User: The target is a bacterial autotransporter adhesin family protein, possibly a single domain of it: MSKYGFDIINGEEVPQLVITENYEIIGKHLGTVHVEKGTLFIKGELSGTLVIYEGASVVINTGGKQSGTVSVYEGATIQIKGKLSGTSTIHSGAEIIIEENAEMTGTTTNNGLIIIRGVFSGATSGNGEFRVEGNGYIKEPIIRDGVYYYV

The starting design is a 65-residue minibinder: ERERIMVFESKNGSRILVVIIIDGKLYDFIYDKDGKLILADVNEYDESDNPDEEQFQDFLDNLNL

A model of the two together, with the target as the first chain:
């Protein structure tokens, strides 16, 4: 039974997934995933909303991908070895690590910490820290007549 | 297949965010109060996702431009 409700997938109500222990997404998962406890490993593809609560963590493995909306709450962490794309919110006390050769793209509200050893791209807001390490970089927007174009 | 268009106004009324989701892309357009474009962004996006509108409002209200 769904603690958080349902998604509509192909016209059907599908309970949202709740992770309370170590879990692996190996194939393709459509829909909302809540990570309350333990670590979610994304080895395949997650297409949908990802919400990570205090004390929980996510690892997007090399070759893995998350697409959609992401919320990372205080005390939660995402480690990206593959790709994360979409709209993200990092709350105060939350952390994202973009590893070497990994990519995070999308409109991002950062009120926590994003460590960049790979590539970050997208419009940003918030007062959190972007910490560039090693060969990491933030992709620059194109600025023309005072307008910021991200890609 | 269906376009989704969302419009947000910043708390102080100085900015308008228009979000368009179409064909696996999410477009963000931010305008000032006079209708002048300030920012354009495009993201990969899964149209099956049900985005939390509070995230877009929070992004707009915390914008550092």
């Amino acid at each position: 039974m769904s603690k958080y409700g349902f998604d509509i997938i192909n016209g059907e109500e599908v309970p949202q997934l709740v992770i309370t222990e170590n879990y692996e997404i190996i194939g393709k998962h459509l829909g909302t995933v809540h990570v309350e406890k333990g670590t979610l490993f994304i080895k395949g593809e997650l297409s949908g909303t990802l919400v990570i609560y205090e004390g929980a963590s996510v690892v997007i493995n090399t070759g893995g991908k998350q697409s959609g909306t992401v919320s990372v709450y205080e005390g939660a962490t995402i480690q990206i070895k593959g790709k994360l794309s979409g709209t993200s919110t990092i709350h105060s006390g939350a952390e994202i690590i973009i590893e070497e050769n990994a990519e995070m793209t999308g409109t991002t509200t950062n009120n926590g910490l994003i460590i960049i050893r790979g590539v970050f791209s997208g419009a940003t807001s918030g007062n959190g820290e972007f910490r560039v390490e090693g060969n990491g970089y933030i992709k620059e927007p194109i600025i023309r007549d005072g307008v910021y174009y991200y890609v | 297949e269906r376009e989704r268009i969302m419009v947000f106004e910043s708390k102080n009324g100085s900015r308008i965010l228009v979000v368009i989701i179409i064909d696996g892309k999410l477009y963000d357009f931010i305008y000032d109060k006079d209708g002048k474009l300030i920012l354009a962004d495009v993201n990969e996006y899964d149209e099956s996702d049900n985005p939390d509108e509070e995230q877009f409002q929070d992004f707009l209200d915390n914008l550092n431009l």

How does it sit?

Advisor: All structures and binding changes here are computed, not measured in the lab. The binder's fourth strand pairs with target Tyr148 and Tyr150 through backbone hydrogen bonds. The following loop and helix lie across a surface rich in serine, threonine and glycine.

User: What does Ile38Pro + Leu39Phe + Asp46Val + Asp49Ser do?

Advisor: Predicted affinity decreases sharply, and the mutant has no reliable placement. Proline lacks the backbone NH used in strand pairing, so it may disrupt binder Ile38's link to target Tyr148. The loop aspartates, which hydrogen-bond to target Ser47, Thr49 and Thr69, change too, so no single substitution can be blamed.

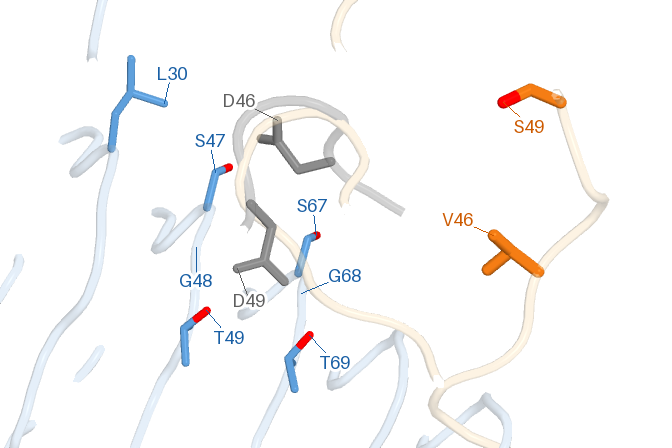
Asp49Ser and Asp46Val, overlaid on the parent's pose near target Ser47, Thr49 and Thr69, with old side chains gray, new ones orange and target residues blue. Dashes in these pictures mark polar contacts in a single prediction; the text follows the consensus of the predictions, so the two can differ.

User: And Ala40Gly + Asp41Arg + Phe59Tyr + Leu63Glu?

Advisor: This is expected to be a much weaker binder, with no dependable pose. Glycine may loosen the pairing strand, arginine replaces a short hydrogen-bonding partner of target Thr107, and the other substitutions add polarity near target Ser125. Any could contribute.

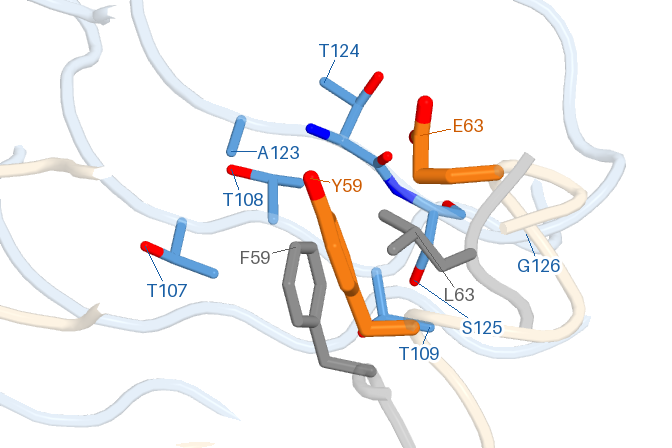
Phe59Tyr and Leu63Glu, overlaid on the parent's pose beside target Thr107 and Ala123 to Ser125.

User: What about Leu39Pro + Asn50Ser?

Advisor: The pair is predicted to weaken binding greatly, leaving the pose uncertain. Binder Leu39 nestles against target Ala123, Tyr148 and Tyr150, whereas Asn50 only grazes target Thr49. Proline distorting the strand is the likelier cause.

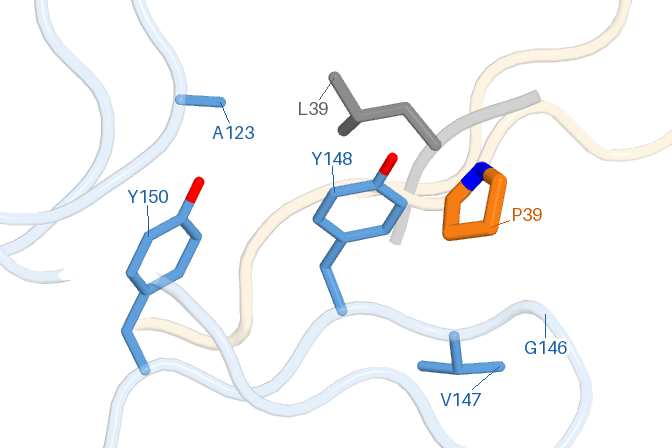
Leu39Pro near target Ala123, Tyr148 and Tyr150.

User: How does Leu39Asn + Leu65Val fare?

Advisor: Predicted affinity decreases, and placement is again unreliable. Both binder leucines touch target Tyr148, so a polar amide and a shorter side chain may cover that ring poorly.

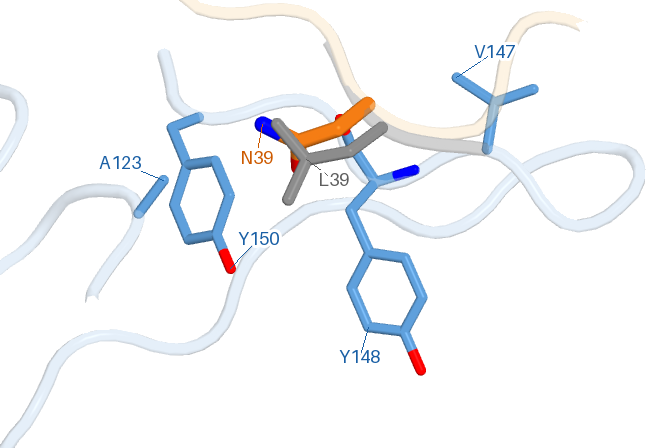
Leu39Asn beside target Ala123, Tyr148 and Tyr150.

User: Phe59Arg alone?

Advisor: It is predicted to weaken binding severely, with no trustworthy pose. From the binder's helix, Phe59 lies over target Thr107, Ala123, Thr124 and Ser125. That uncharged patch probably suits a flat hydrophobic ring better than a flexible, charged chain.

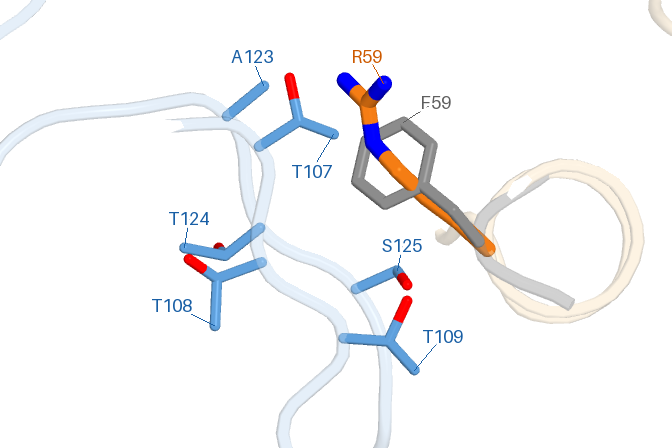
Phe59Arg, overlaid on the parent's pose by target Thr107 and Ala123 to Ser125.

User: What happens with Leu39Val?

Advisor: Predicted affinity is essentially unchanged. Valine keeps target Tyr150 but loses Ala123 and Tyr148. Being hydrophobic and comfortable in strands apparently suffices, though the parent sequence retains leucine.

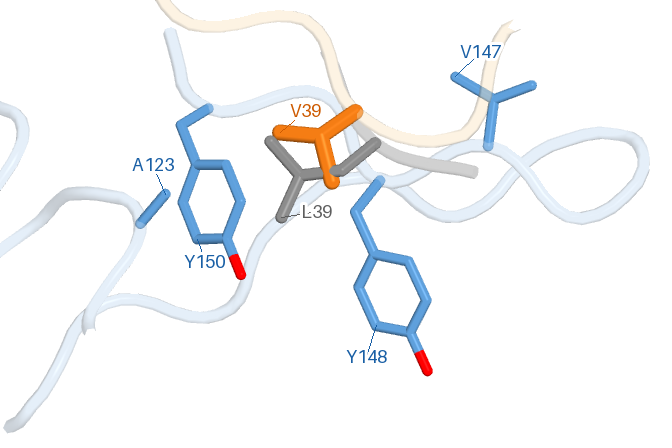
Leu39Val with target Ala123, Tyr148 and Tyr150.

User: And Leu26Met?

Advisor: Binding is expected to stay about level. In the binder's third strand, leucine skims target Thr87, while methionine rests against Gly86. This peripheral exchange is not kept.

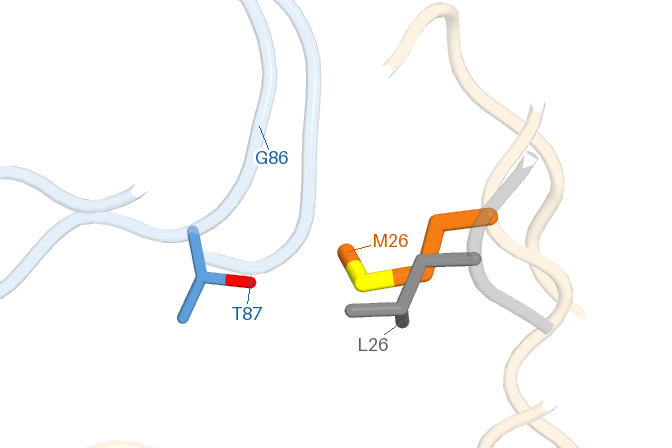
Leu26Met near target Gly86 and Thr87.

User: What about Leu37Arg + Phe59Asn?

Advisor: The mutant is expected to be a weaker binder, and its pose is unresolved. Binder Leu37 lies against target Val147 and Phe59 covers the patch around target Thr107, so trading these hydrophobic residues for polar ones plausibly costs packing.

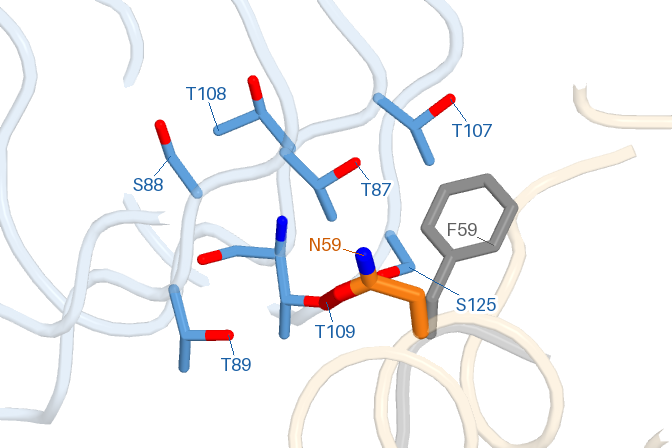
Phe59Asn near target Thr107 to Thr109 and Ser125.

User: Arg2Asp + Ile16Thr + Phe56Leu + Leu63Phe?

Advisor: Predicted affinity hardly moves. Binder positions 2 and 16 make no lasting target contact. Leu56 and Phe63 only brush target Thr87 and Ser125, respectively, where their predecessors sat snugly, suggesting those contacts are dispensable. The parent sequence stays.

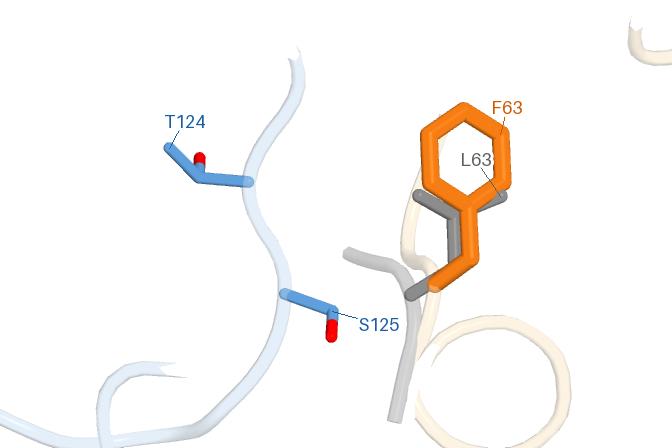
Leu63Phe beside target Thr124 and Ser125.

User: What does Ala40Val + Asn43Gln do?

Advisor: Predicted affinity increases, making this the parent sequence. Binder Val40 preserves alanine's backbone pairing and contact with target Tyr149, and valine generally favors strands. The longer Gln43 shifts from target Gly106 and Thr107 to Gly86 and Thr87, hydrogen-bonding to the latter. Either substitution could be responsible.

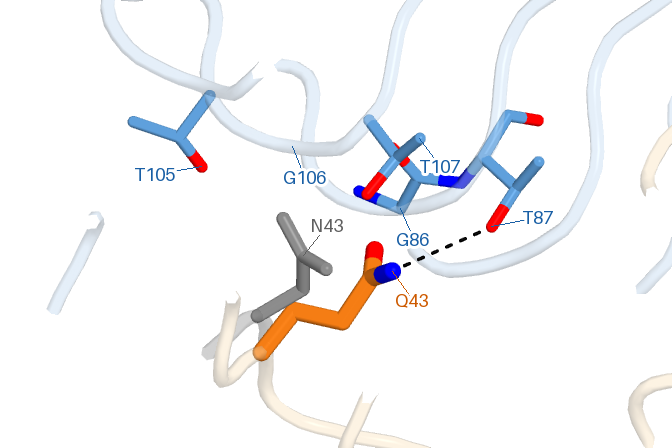
Asn43Gln among target Gly86, Thr87, Gly106 and Thr107.

User: And Asp49Ser + Asn64Thr?

Advisor: Little change in binding is predicted, and neither is kept. Binder Ser49 exchanges aspartate's hydrogen bonds to target Thr49 and Thr69 for a link to the Gly48 backbone, while Thr64 lets go of target Gly126. Binder Asp46 gains a hydrogen bond to target Ser47, perhaps compensating.

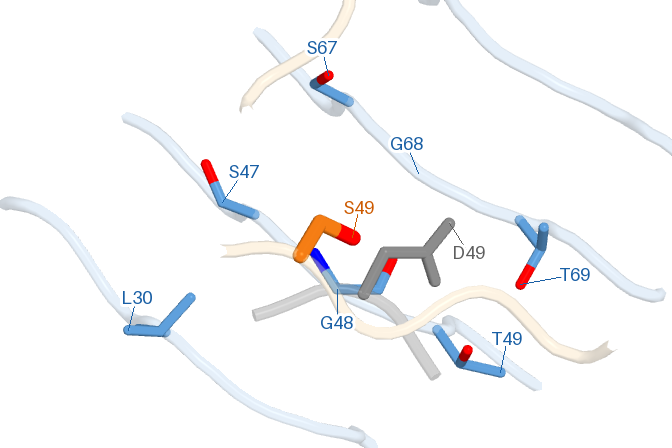
Asp49Ser near target Gly48, Thr49 and Thr69.

User: How about Asn50Lys?

Advisor: It is predicted to strengthen binding greatly. The binder loop keeps its backbone hydrogen bond to target Thr49, while lysine reaches further, forming a salt bridge with target Asp7 and a hydrogen bond to the Phe6 backbone. Reach and complementary charge probably explain the gain. Lys50 joins the parent sequence.

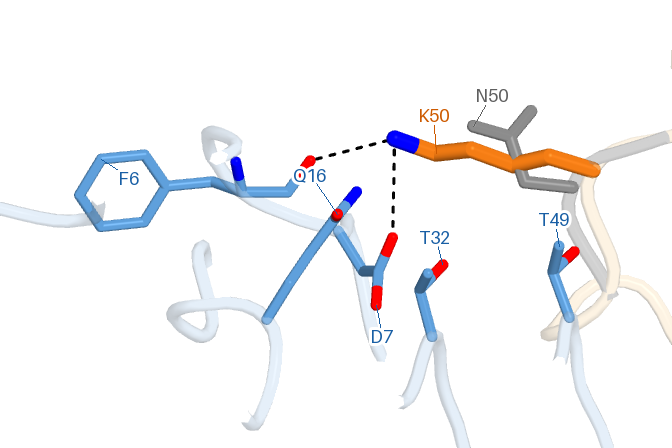
Asn50Lys with target Phe6, Asp7 and Thr49.

User: Leu39Phe + Asp41Phe?

Advisor: Expect a far weaker binder. Binder Phe39 loses leucine's contact with target Tyr148, and Phe41 touches target Thr107 without aspartate's hydrogen bond. Binder Val42 also leaves target Val151, suggesting that the rings together crowd the paired strand.

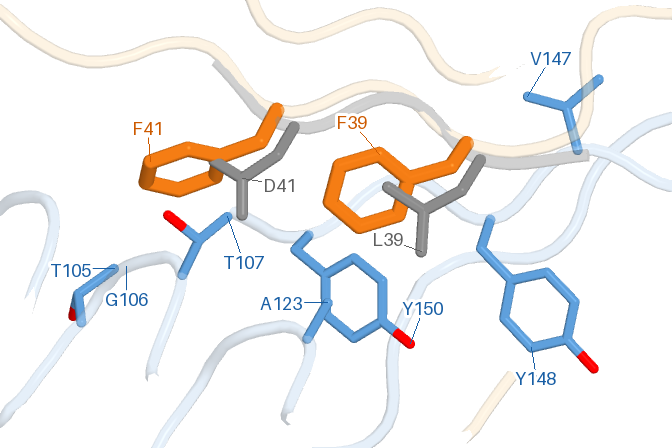
Asp41Phe and Leu39Phe near target Thr107, Ala123, Tyr148 and Tyr150.

User: What about Asn64Lys?

Advisor: Predicted affinity decreases steeply. Near the binder's C-terminus, lysine abandons target Ser125 and Gly126 for a hydrogen bond to Asn127, and distant binder Ser48 loses contacts too. The mutant carrying Thr64 also lost Gly126 without a predicted cost, so the contacts don't fully explain this.

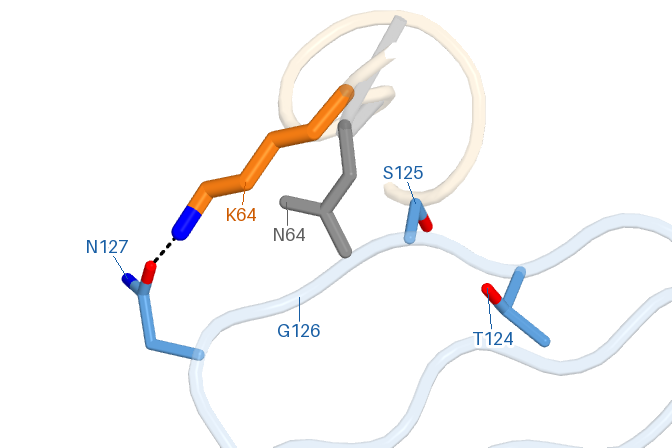
Asn64Lys beside target Ser125, Gly126 and Asn127.

User: And Leu26Met on the current parent sequence?

Advisor: Here it is predicted to weaken binding. Leucine has no stable target contact and methionine merely grazes target Thr87, which offers no explanation. A substitution that is neutral in one background need not be in another.

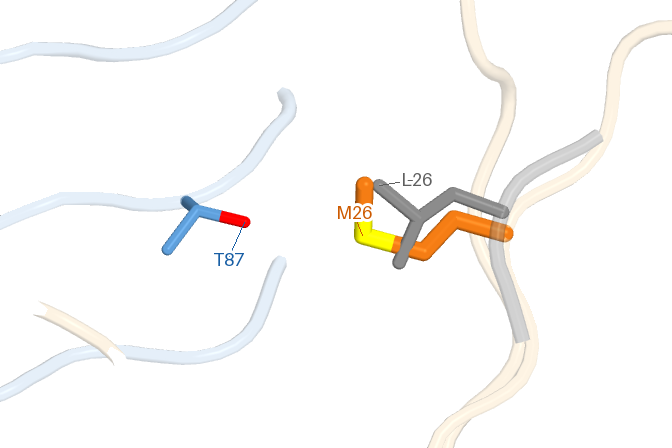
Leu26Met near target Thr87.

User: Ile38Val + Gln43Ser + Gln55Asn + Phe59Ile?

Advisor: This mutant is expected to bind more weakly. Binder Val38 maintains strand pairing, but Ser43 loses its hydrogen bonds to target Gly86 and Thr87. Binder Asn55 holds target Thr89 while dropping Val70 and Ser71, and Ile59 no longer covers target Ala123 to Ser125. The smaller side chains seem to fall short.

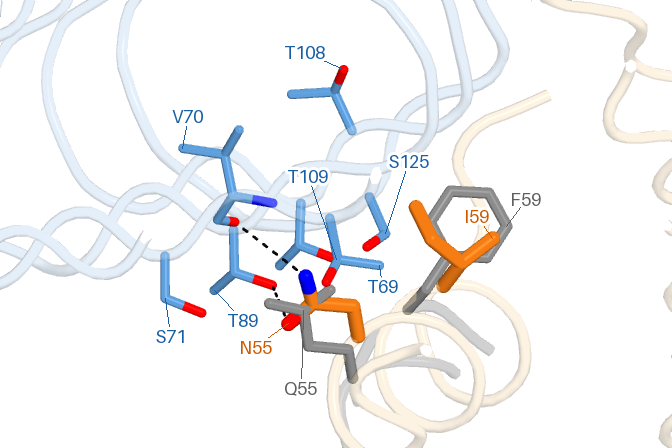
Phe59Ile and Gln55Asn near target Ser71, Thr89, Thr108 and Ser125.

User: What does Asp28Glu + Asp41Gln + Asp46Glu + Leu63Phe do?

Advisor: Predicted affinity increases, and all are carried forward. Binder Glu28 keeps its hydrogen bond to target Thr107 and adds packing there. Gln41 trades target Thr107 for hydrogen bonds to the Ala123 and Tyr150 backbones. Glu46 hydrogen-bonds to target Ser47, which aspartate only brushed, and touches Ser67, while Phe63 remains marginal. Longer polar side chains plausibly reach better, though no single contribution is isolated.

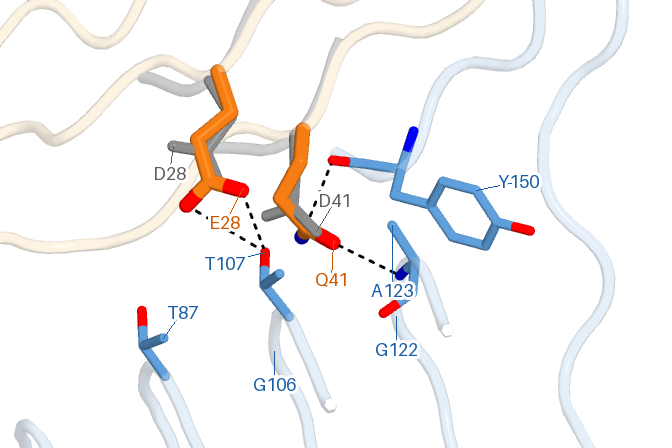
Asp41Gln and Asp28Glu with target Thr107, Ala123 and Tyr150.

User: And Ser48Trp?

Advisor: A large decrease in affinity is predicted. Tryptophan spreads over target Leu30, Gly31, Ser47 and Gly48 but forfeits serine's hydrogen bonds to Ser47. Binder Lys50 also loses its bond to target Phe6, so the bulk may displace the loop.

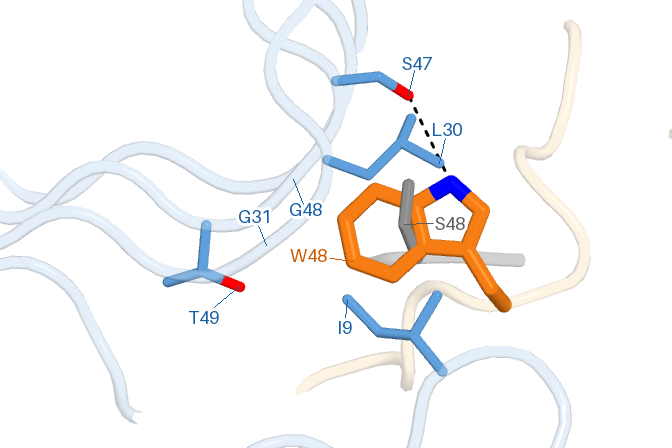
Ser48Trp against target Leu30, Gly31, Ser47 and Gly48.

User: Which design comes out best, and what does this target want?

Advisor: The best carries Asp28Glu + Ala40Val + Asp41Gln + Asn43Gln + Asp46Glu + Asn50Lys + Leu63Phe. It has a confidently modelled interface and is expected to be a much stronger binder than the start.

Its sequence is: ERERIMVFESKNGSRILVVIIIDGKLYEFIYDKDGKLILVQVQEYEESDKPDEEQFQDFLDNFNL

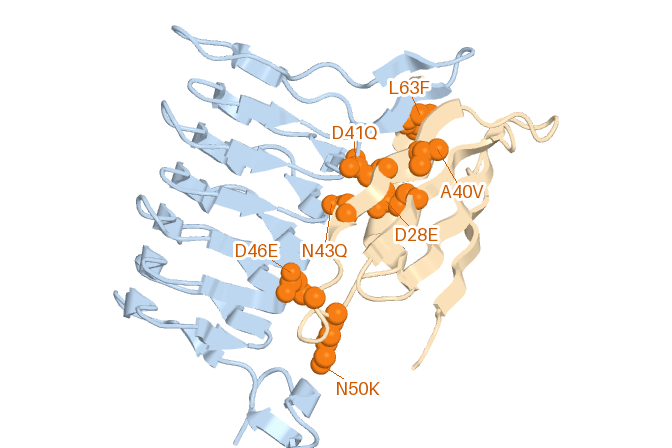
The final complex, with the target pale blue, the binder pale orange and side chains that differ from the start as orange spheres.

The predictions favor an intact binder strand at positions 38 to 42, paired with target Tyr148 and Tyr150, with leucine or valine at 39. They favor phenylalanine at binder position 59 over the patch around target Thr107 and Ala123, and lysine at 50 facing target Asp7, the clearest single gain. Long polar side chains at binder positions 28, 41, 43, 46 and 55 appear to suit the target's hydroxyls and exposed backbone, although that evidence comes from combined substitutions. Position 48 does better with serine than with bulky tryptophan.

The predictions argue against proline or paired bulky rings in the binder's pairing strand, polar replacements at 39 or 59, and lysine at 64.